Target, the LPS export ABC transporter periplasmic protein LptC from the Chryseobacterium group: MKYLSSFFLLLLCLNSCKKEEKITQNSTAKDSLNIVKDPLSANVPLTVVPLNIFADKGKTVFSQDKRTMFFFDTQSNTGEININGKTYALDLLNFTDNEYHISGKDVKITATEGDFKEKTGDCLYGKFAGVKVELNHQEVILKDISVQDCPAY

Starting minibinder: MYEEAIAQLKAMYDDGKITREEYLRRANEVYERFKAAAEAAGNPDAPLQLNYLSYLIQHHAADIKLRERQQ

In silico complex, binder last:
């Protein structure tokens, strides 16, 4: 019974892959050489760019001045943060003792100084004075972050 | 499912059917049962599933703390 759903997904994936490889047979080495040392990125300050995401069930949304700075979807175990115009994926959220530790491949987010003072239904509303965002070897502190934390059920 | 069990325990607390201490005790039992079952089965997705279950319990603990503070 459940095997039929899995087979449908696999068939769709195979069709997409075959279409692209036929055209690029002469440029395979070019992808390996696209990596150039880029000294411009070494000194650029980290700027978190707001997202067009609204609060919803199953999302933990961190906002500054009513603009969403980043979020995590606990139902799908995925989240996003935009830093310097690039979207970075988040794939792990730990919440313990009112502290958030959220991470992705290249990004770590830490919110440790906050409290929850309001709730509506299953959603908790809190504030964090500072939230640290780390990308590689750089960091920025986001001030006065509000959180809406809603479970997915 | 384990998420549904945790949600039902929270609902029982919200309805006054169990205390905060009973919620935490039963929720930890659900967590430990899932952990033991996942370890016995060797499930590679278990760390993420355990993390989500831990998140729910901690979210409920924060909710309960806030609610009892307001009395």

The binder lays its third helix across a patch of LptC strands and loops. On the target, the strands supply Leu93, Phe95, Leu124 and Asp149, and the loops add Thr74, Pro151, Tyr153 and a highly charged stretch from Lys117 to Asp122. All structures here are predictions, and each outcome comes from comparing computed interfaces, with nothing measured.

## Round 1

We begin with Leu56→Ile + Leu66→Lys in the binder. Leu56 rests against the target's Pro151 and Tyr153, and Leu66 against its Lys117, Glu118 and Lys119. The predicted loss is large, and the pair is dropped. The variant cannot be placed reliably, so we have no new contacts to read. Branching at 56 may fit poorly, or the new lysine may be repelled by the target's lysines.

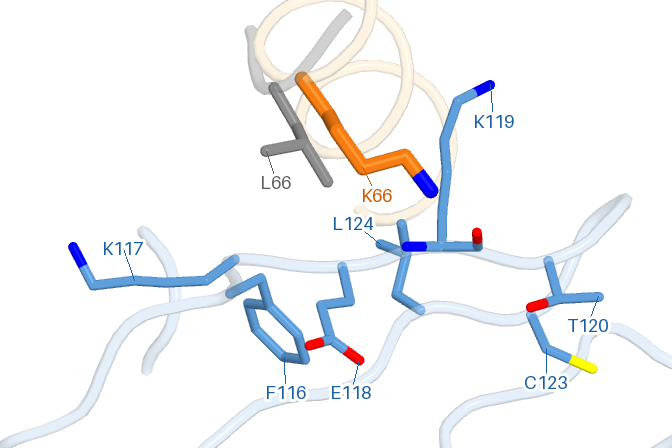
Leu66→Lys overlaid on the earlier pose near LptC Lys117, Glu118 and Lys119, with the old side chain gray, the new one orange and target residues blue. The close-ups each come from a single predicted structure, whose polar contacts are dashed; only those that persist from model to model count as bonds in the text.

## Round 2

Ser54→Phe changes a binder residue with no consistent target contact. Predicted binding is weaker, so serine stays. The ring only grazes the target's Thr96, the pose shifts, and binder Gln58 loses its hydrogen bond to the backbone of target Asp97. The added bulk seems to offer little in return.

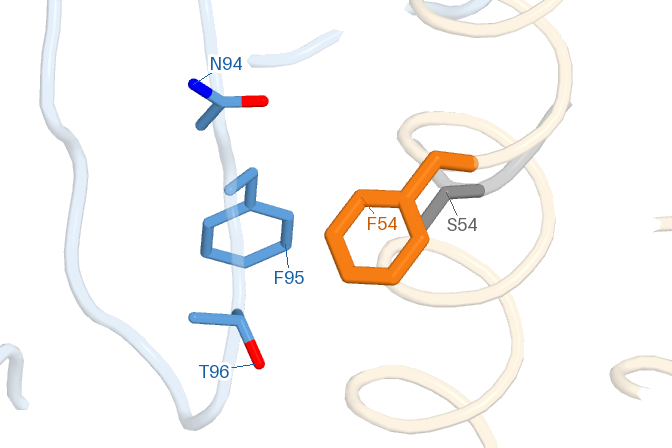
Ser54→Phe beside LptC Asn94, Phe95 and Thr96.

## Round 3

Asp63→Ile replaces a residue that touches the target's Leu124 and forms a salt bridge with its Lys119. The modelled interaction gets stronger, making this the current lead. In a shifted pose, Ile63 meets target Glu118, Asp122 and Leu124, and binder Lys10 now pairs with Asp122. A nonpolar side chain probably suits Leu124 and the neighboring acids better than a carboxylate does.

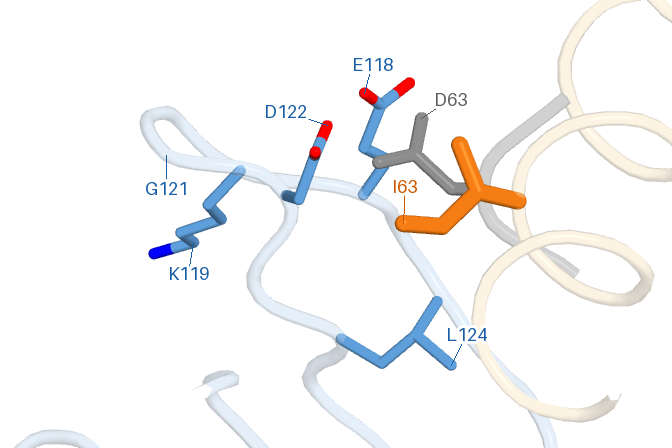
Asp63→Ile among LptC Glu118, Lys119, Asp122 and Leu124.

## Round 4

Next comes Gln58→Met + His59→Phe. Gln58 touches the target's Phe95, while His59 lies against its Leu124, Asp149 and Pro151 and hydrogen-bonds to its Asp122 backbone. The result is a large predicted loss, and neither is kept. Met58 reaches target Phe95 and Thr96, and Phe59 retains the histidine's packing partners. But phenylalanine cannot make that hydrogen bond, and binder Lys10 also parts from Asp122, so the loop may be less well held.

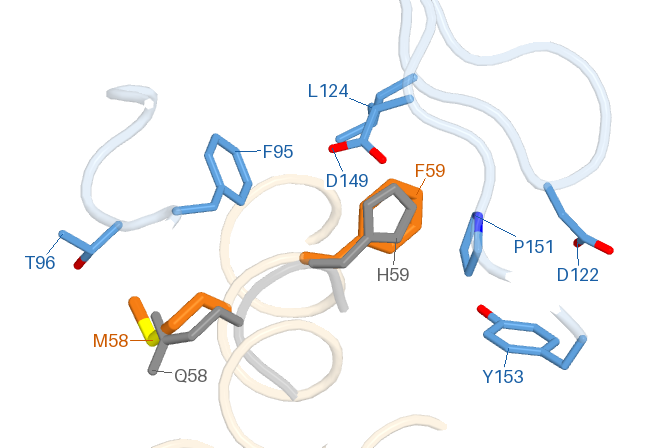
Gln58→Met + His59→Phe with LptC Phe95, Thr96, Leu124, Asp149 and Pro151.

## Round 5

Ser54→Phe + Gln58→Met combines the noncontacting serine with the glutamine beside target Phe95. The pair is predicted to be tolerated, with no real change, and the current lead stands. The pose moves, Phe54 finds no lasting partner, and Met58 only brushes target Phe95 and Thr96. Neither appears to add useful packing.

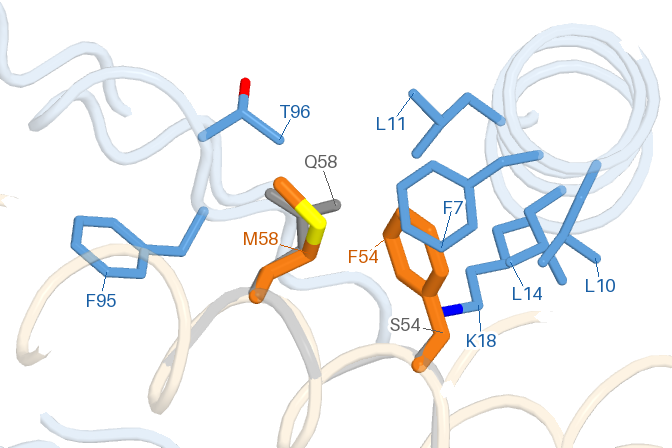
Ser54→Phe + Gln58→Met near LptC Phe95 and Thr96, with the old binder overlaid on the new pose.

## Round 6

His59→Phe now comes alone, changing the residue that hydrogen-bonds to the target's Asp122 backbone. Predicted binding is much weaker, so histidine remains. Phe59 contacts target Asp122, Leu124, Asp149 and Pro151, but both the hydrogen bond and binder Lys10's salt bridge disappear. This replacement could therefore account for round 4 by itself.

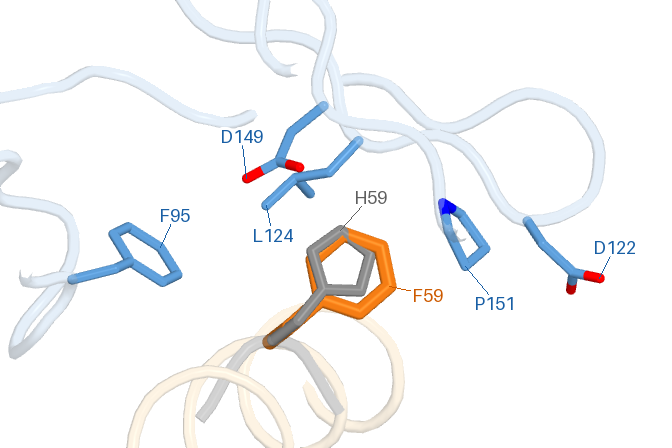
His59→Phe among LptC Asp122, Leu124, Asp149 and Pro151.

## Round 7

In the binder's first helix, Lys10→Gln alters the salt-bridge partner of target Asp122. This is predicted to be damaging and is set aside. Gln10 makes only glancing contact with the target's Tyr153. A neutral amide cannot form the ion pair, which likely explains the loss.

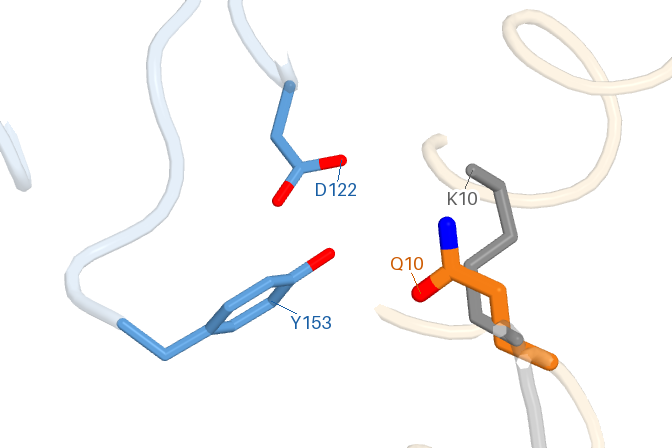
Lys10→Gln near LptC Asp122 and Tyr153.

## Round 8

Ile63→Met revisits the residue touching target Glu118, Asp122 and Leu124. The modelled interaction gets weaker, and isoleucine is retained. Met63 trades Glu118 for the target's Lys119, the pose shifts, and binder Lys10 loses its salt bridge. Compact, branched isoleucine may seat the helix better than flexible methionine.

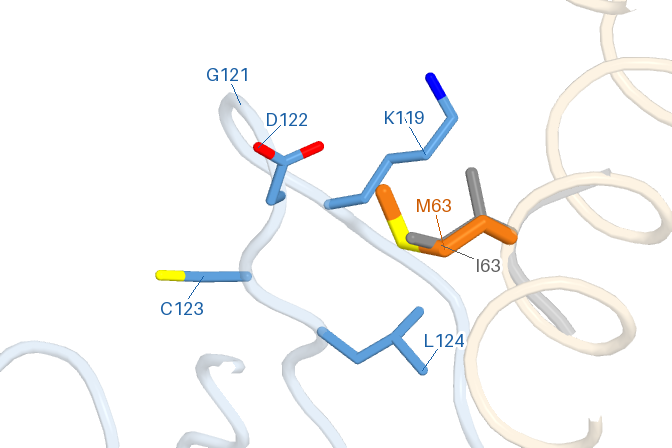
Ile63→Met beside LptC Lys119, Asp122 and Leu124, with the old binder overlaid on the new pose.

## Round 9

Tyr13→Glu changes a first-helix residue that has no regular contact with LptC. It gives a predicted gain and joins the current lead. Glu13 finds no steady partner either, but the binder shifts: its Lys10 reaches target Tyr153, and its Asn51 and Tyr55 regain target Leu93. The effect looks indirect, and the contacts do not reveal its cause.

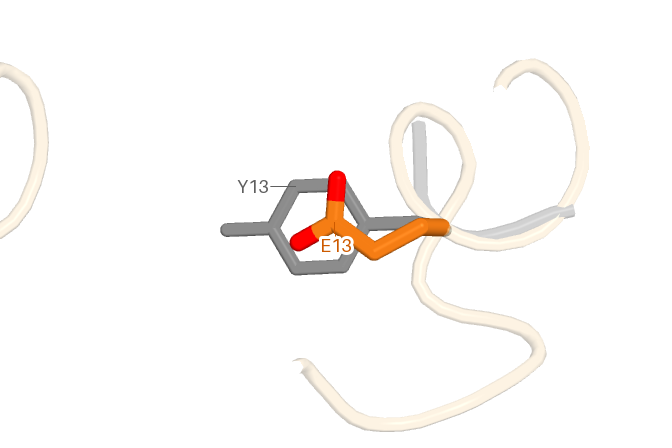
Tyr13→Glu, with the old binder overlaid on the new pose and no target residue close enough to draw.

## Round 10

Gln58→Met + His59→Phe returns, now alongside Glu13. Here Gln58 touches target Phe95 and Thr96, while His59 lies against target Leu124, Asp149 and Pro151 and hydrogen-bonds to the Asp122 and Asp149 backbones. Predicted binding is stronger, and both are carried forward.

Met58 rests on Thr96, and Phe59 adds Phe95 to the histidine's packing partners. In the shifted pose, binder Glu13 and Arg20 form salt bridges with target Lys119 and Asp97, respectively. Only position 13 distinguishes this sequence from round 4, so Glu13 may support a pose in which nonpolar packing repays the lost hydrogen bonds. We cannot divide the credit between the two replacements.

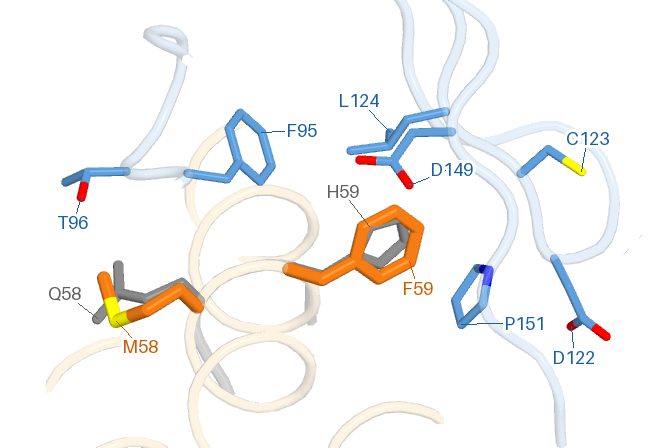
Gln58→Met + His59→Phe amid LptC Phe95, Thr96, Leu124, Asp149 and Pro151.

## Round 11

Ala62→Met enlarges a residue lying against the target's Phe95 and Asp97. A large predicted loss follows, so alanine stays. Met62 also reaches target Asn98, Phe116 and Leu124, yet binder Lys10, Glu13 and Arg20 all lose their salt bridges. The longer side chain probably interferes with a close fit.

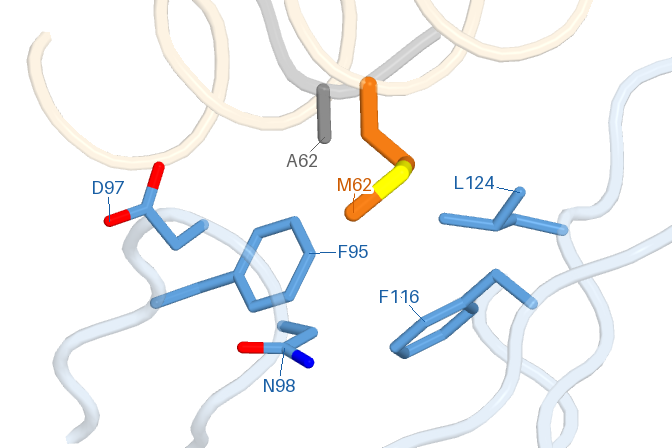
Ala62→Met among LptC Phe95, Asp97, Asn98, Phe116 and Leu124.

## Round 12

Near the binder's C terminus, Arg69→Leu replaces a residue that just skims target Phe116. The modelled interaction gets much weaker, and the current lead is unchanged. Leu69 has no stable contact, while distant binder residues Ile6 and Lys10 leave target Tyr153 and Lys10 loses target Asp122. Arginine's slight contact does not explain so large an effect.

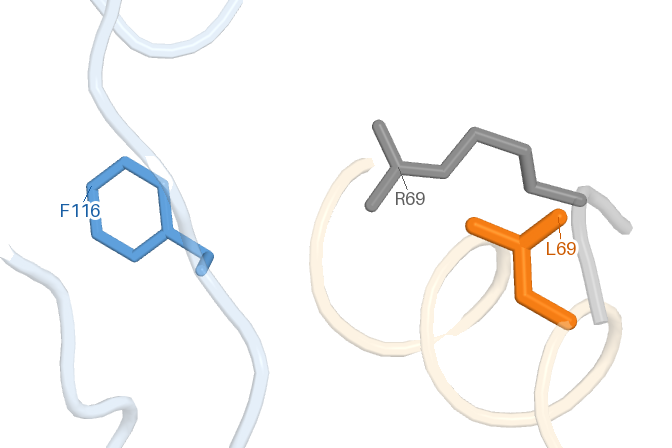
Arg69→Leu beside LptC Phe116.

## Round 13

Tyr52→Leu + Ser54→Phe changes both the noncontacting serine and a tyrosine that touches target Thr74 and Gln75 and hydrogen-bonds to the target's Ala152 backbone. The pair is predicted to be severely damaging and is discarded. No dependable pose emerges. Leucine lacks tyrosine's reach and hydroxyl, but Phe54 may share the blame.

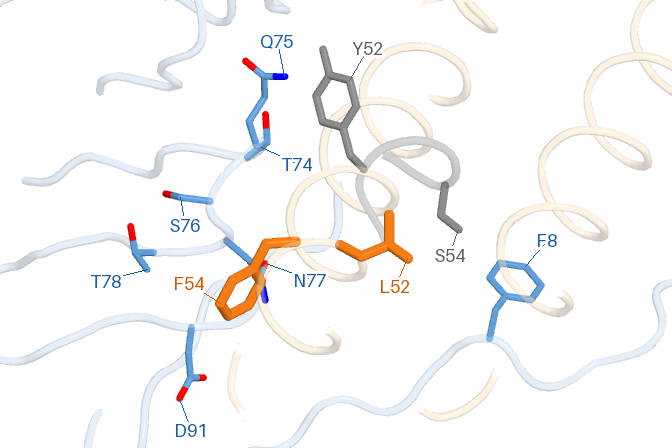
Tyr52→Leu + Ser54→Phe overlaid on the earlier pose near LptC Thr74, Gln75 and Ser76.

## Round 14

Ser54→Ile tries another side chain at this position, still without a steady target partner. Predicted binding is far weaker, and serine again remains. Ile54 gains no partner, the pose shifts, and binder Ile6 and Lys10 lose their hold on the target. Local contacts offer no explanation, though an exposed hydrophobic group may be unhelpful.

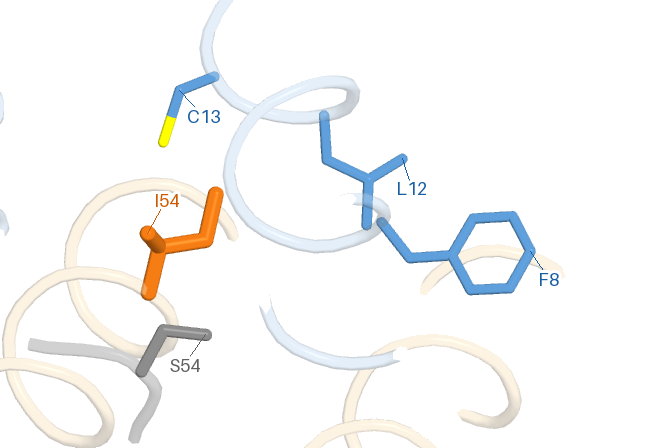
Ser54→Ile with LptC Phe8, Leu12 and Cys13.

## Round 15

Ile63→Met is tried again, with the isoleucine now against target Lys119 and Leu124. The outcome is a predicted loss, so Ile63 stays. Methionine keeps those neighbors and adds target Asp122, but binder Glu13 loses its bridge to Lys119. As in round 8, the longer side chain appears to disturb ion pairing with this loop.

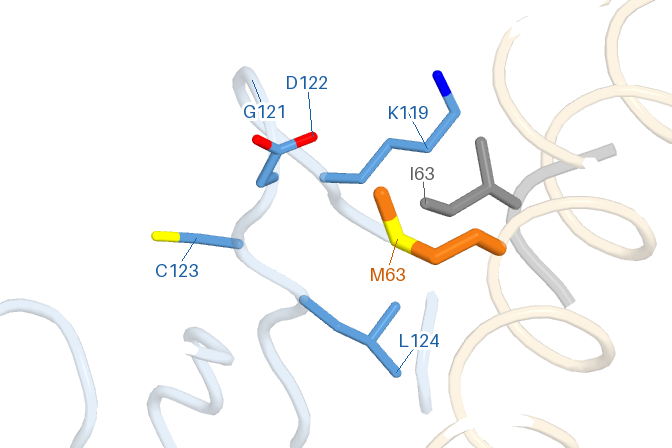
Ile63→Met beside LptC Lys119, Asp122 and Leu124.

## Round 16

Glu13→Phe replaces the binder's salt-bridge partner for target Lys119. The modelled interaction weakens sharply, and glutamate is kept. Phe13 makes no lasting contact, and binder Ile6 and Lys10 lose theirs. Together with round 4, which had tyrosine here, this suggests that the Met58 and Phe59 design is better supported by an acid at 13 than by an aromatic ring.

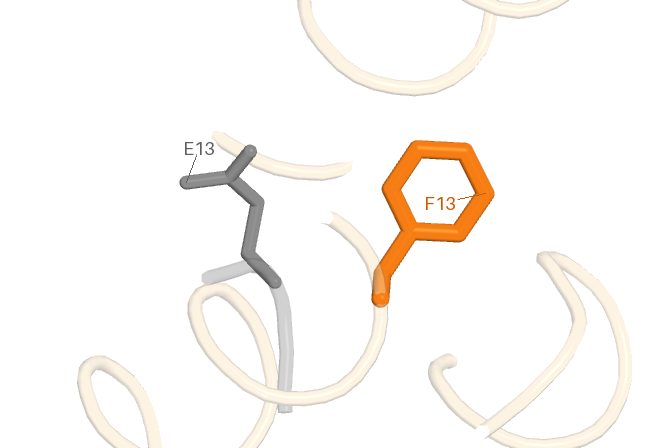
Glu13→Phe, with the old binder overlaid on the new pose and no target residue within drawing range.

## What LptC asks of a binder

The best design comes from round 10 and carries Tyr13→Glu + Gln58→Met + His59→Phe + Asp63→Ile. Its interface is modelled with confidence, and its predicted binding is much stronger than that of the start.

Final minibinder: MYEEAIAQLKAMEDDGKITREEYLRRANEVYERFKAAAEAAGNPDAPLQLNYLSYLIMFHAAIIKLRERQQ

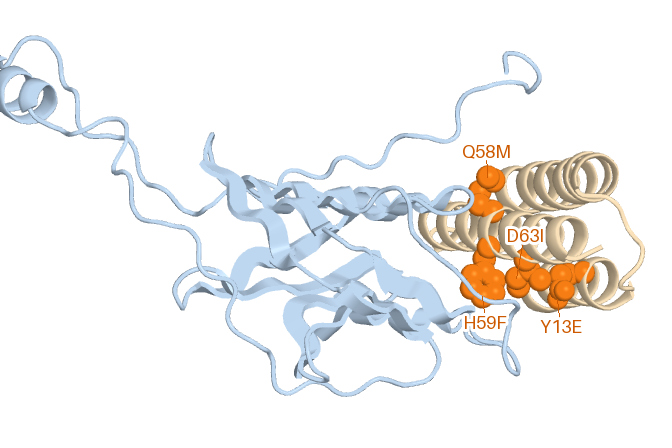
The final complex, with LptC pale blue, the binder pale orange and side chains that differ from the start as orange spheres.

The predictions favor a closely fitted, largely nonpolar face on the binder's third helix. Phe59 sits among target Phe95, Leu124 and Pro151, flanked by Met58, a small residue at 62 and isoleucine, in preference to aspartate or methionine, at 63. Binder Tyr52, Tyr55 and His60 combine packing with hydrogen bonds to target Ala152, Asp149 and Tyr153, respectively, and binder Leu56 covers Pro151 and Tyr153, though none of these four is tested alone.

Around that face, the models favor complementary charges: binder Lys10 for target Asp122, and binder Glu13 for target Lys119. Binder Arg20 and Lys65 also pair with target Asp97, but are untested. Phenylalanine at 59 is favored only with both Glu13 and Met58; with Tyr13, histidine does better.

The predictions argue against extra bulk at 62, large hydrophobic residues at 54, and removing the charge at 10, 13 or 69. Extra local contacts are a poor guide when they come at the cost of the surrounding salt bridges.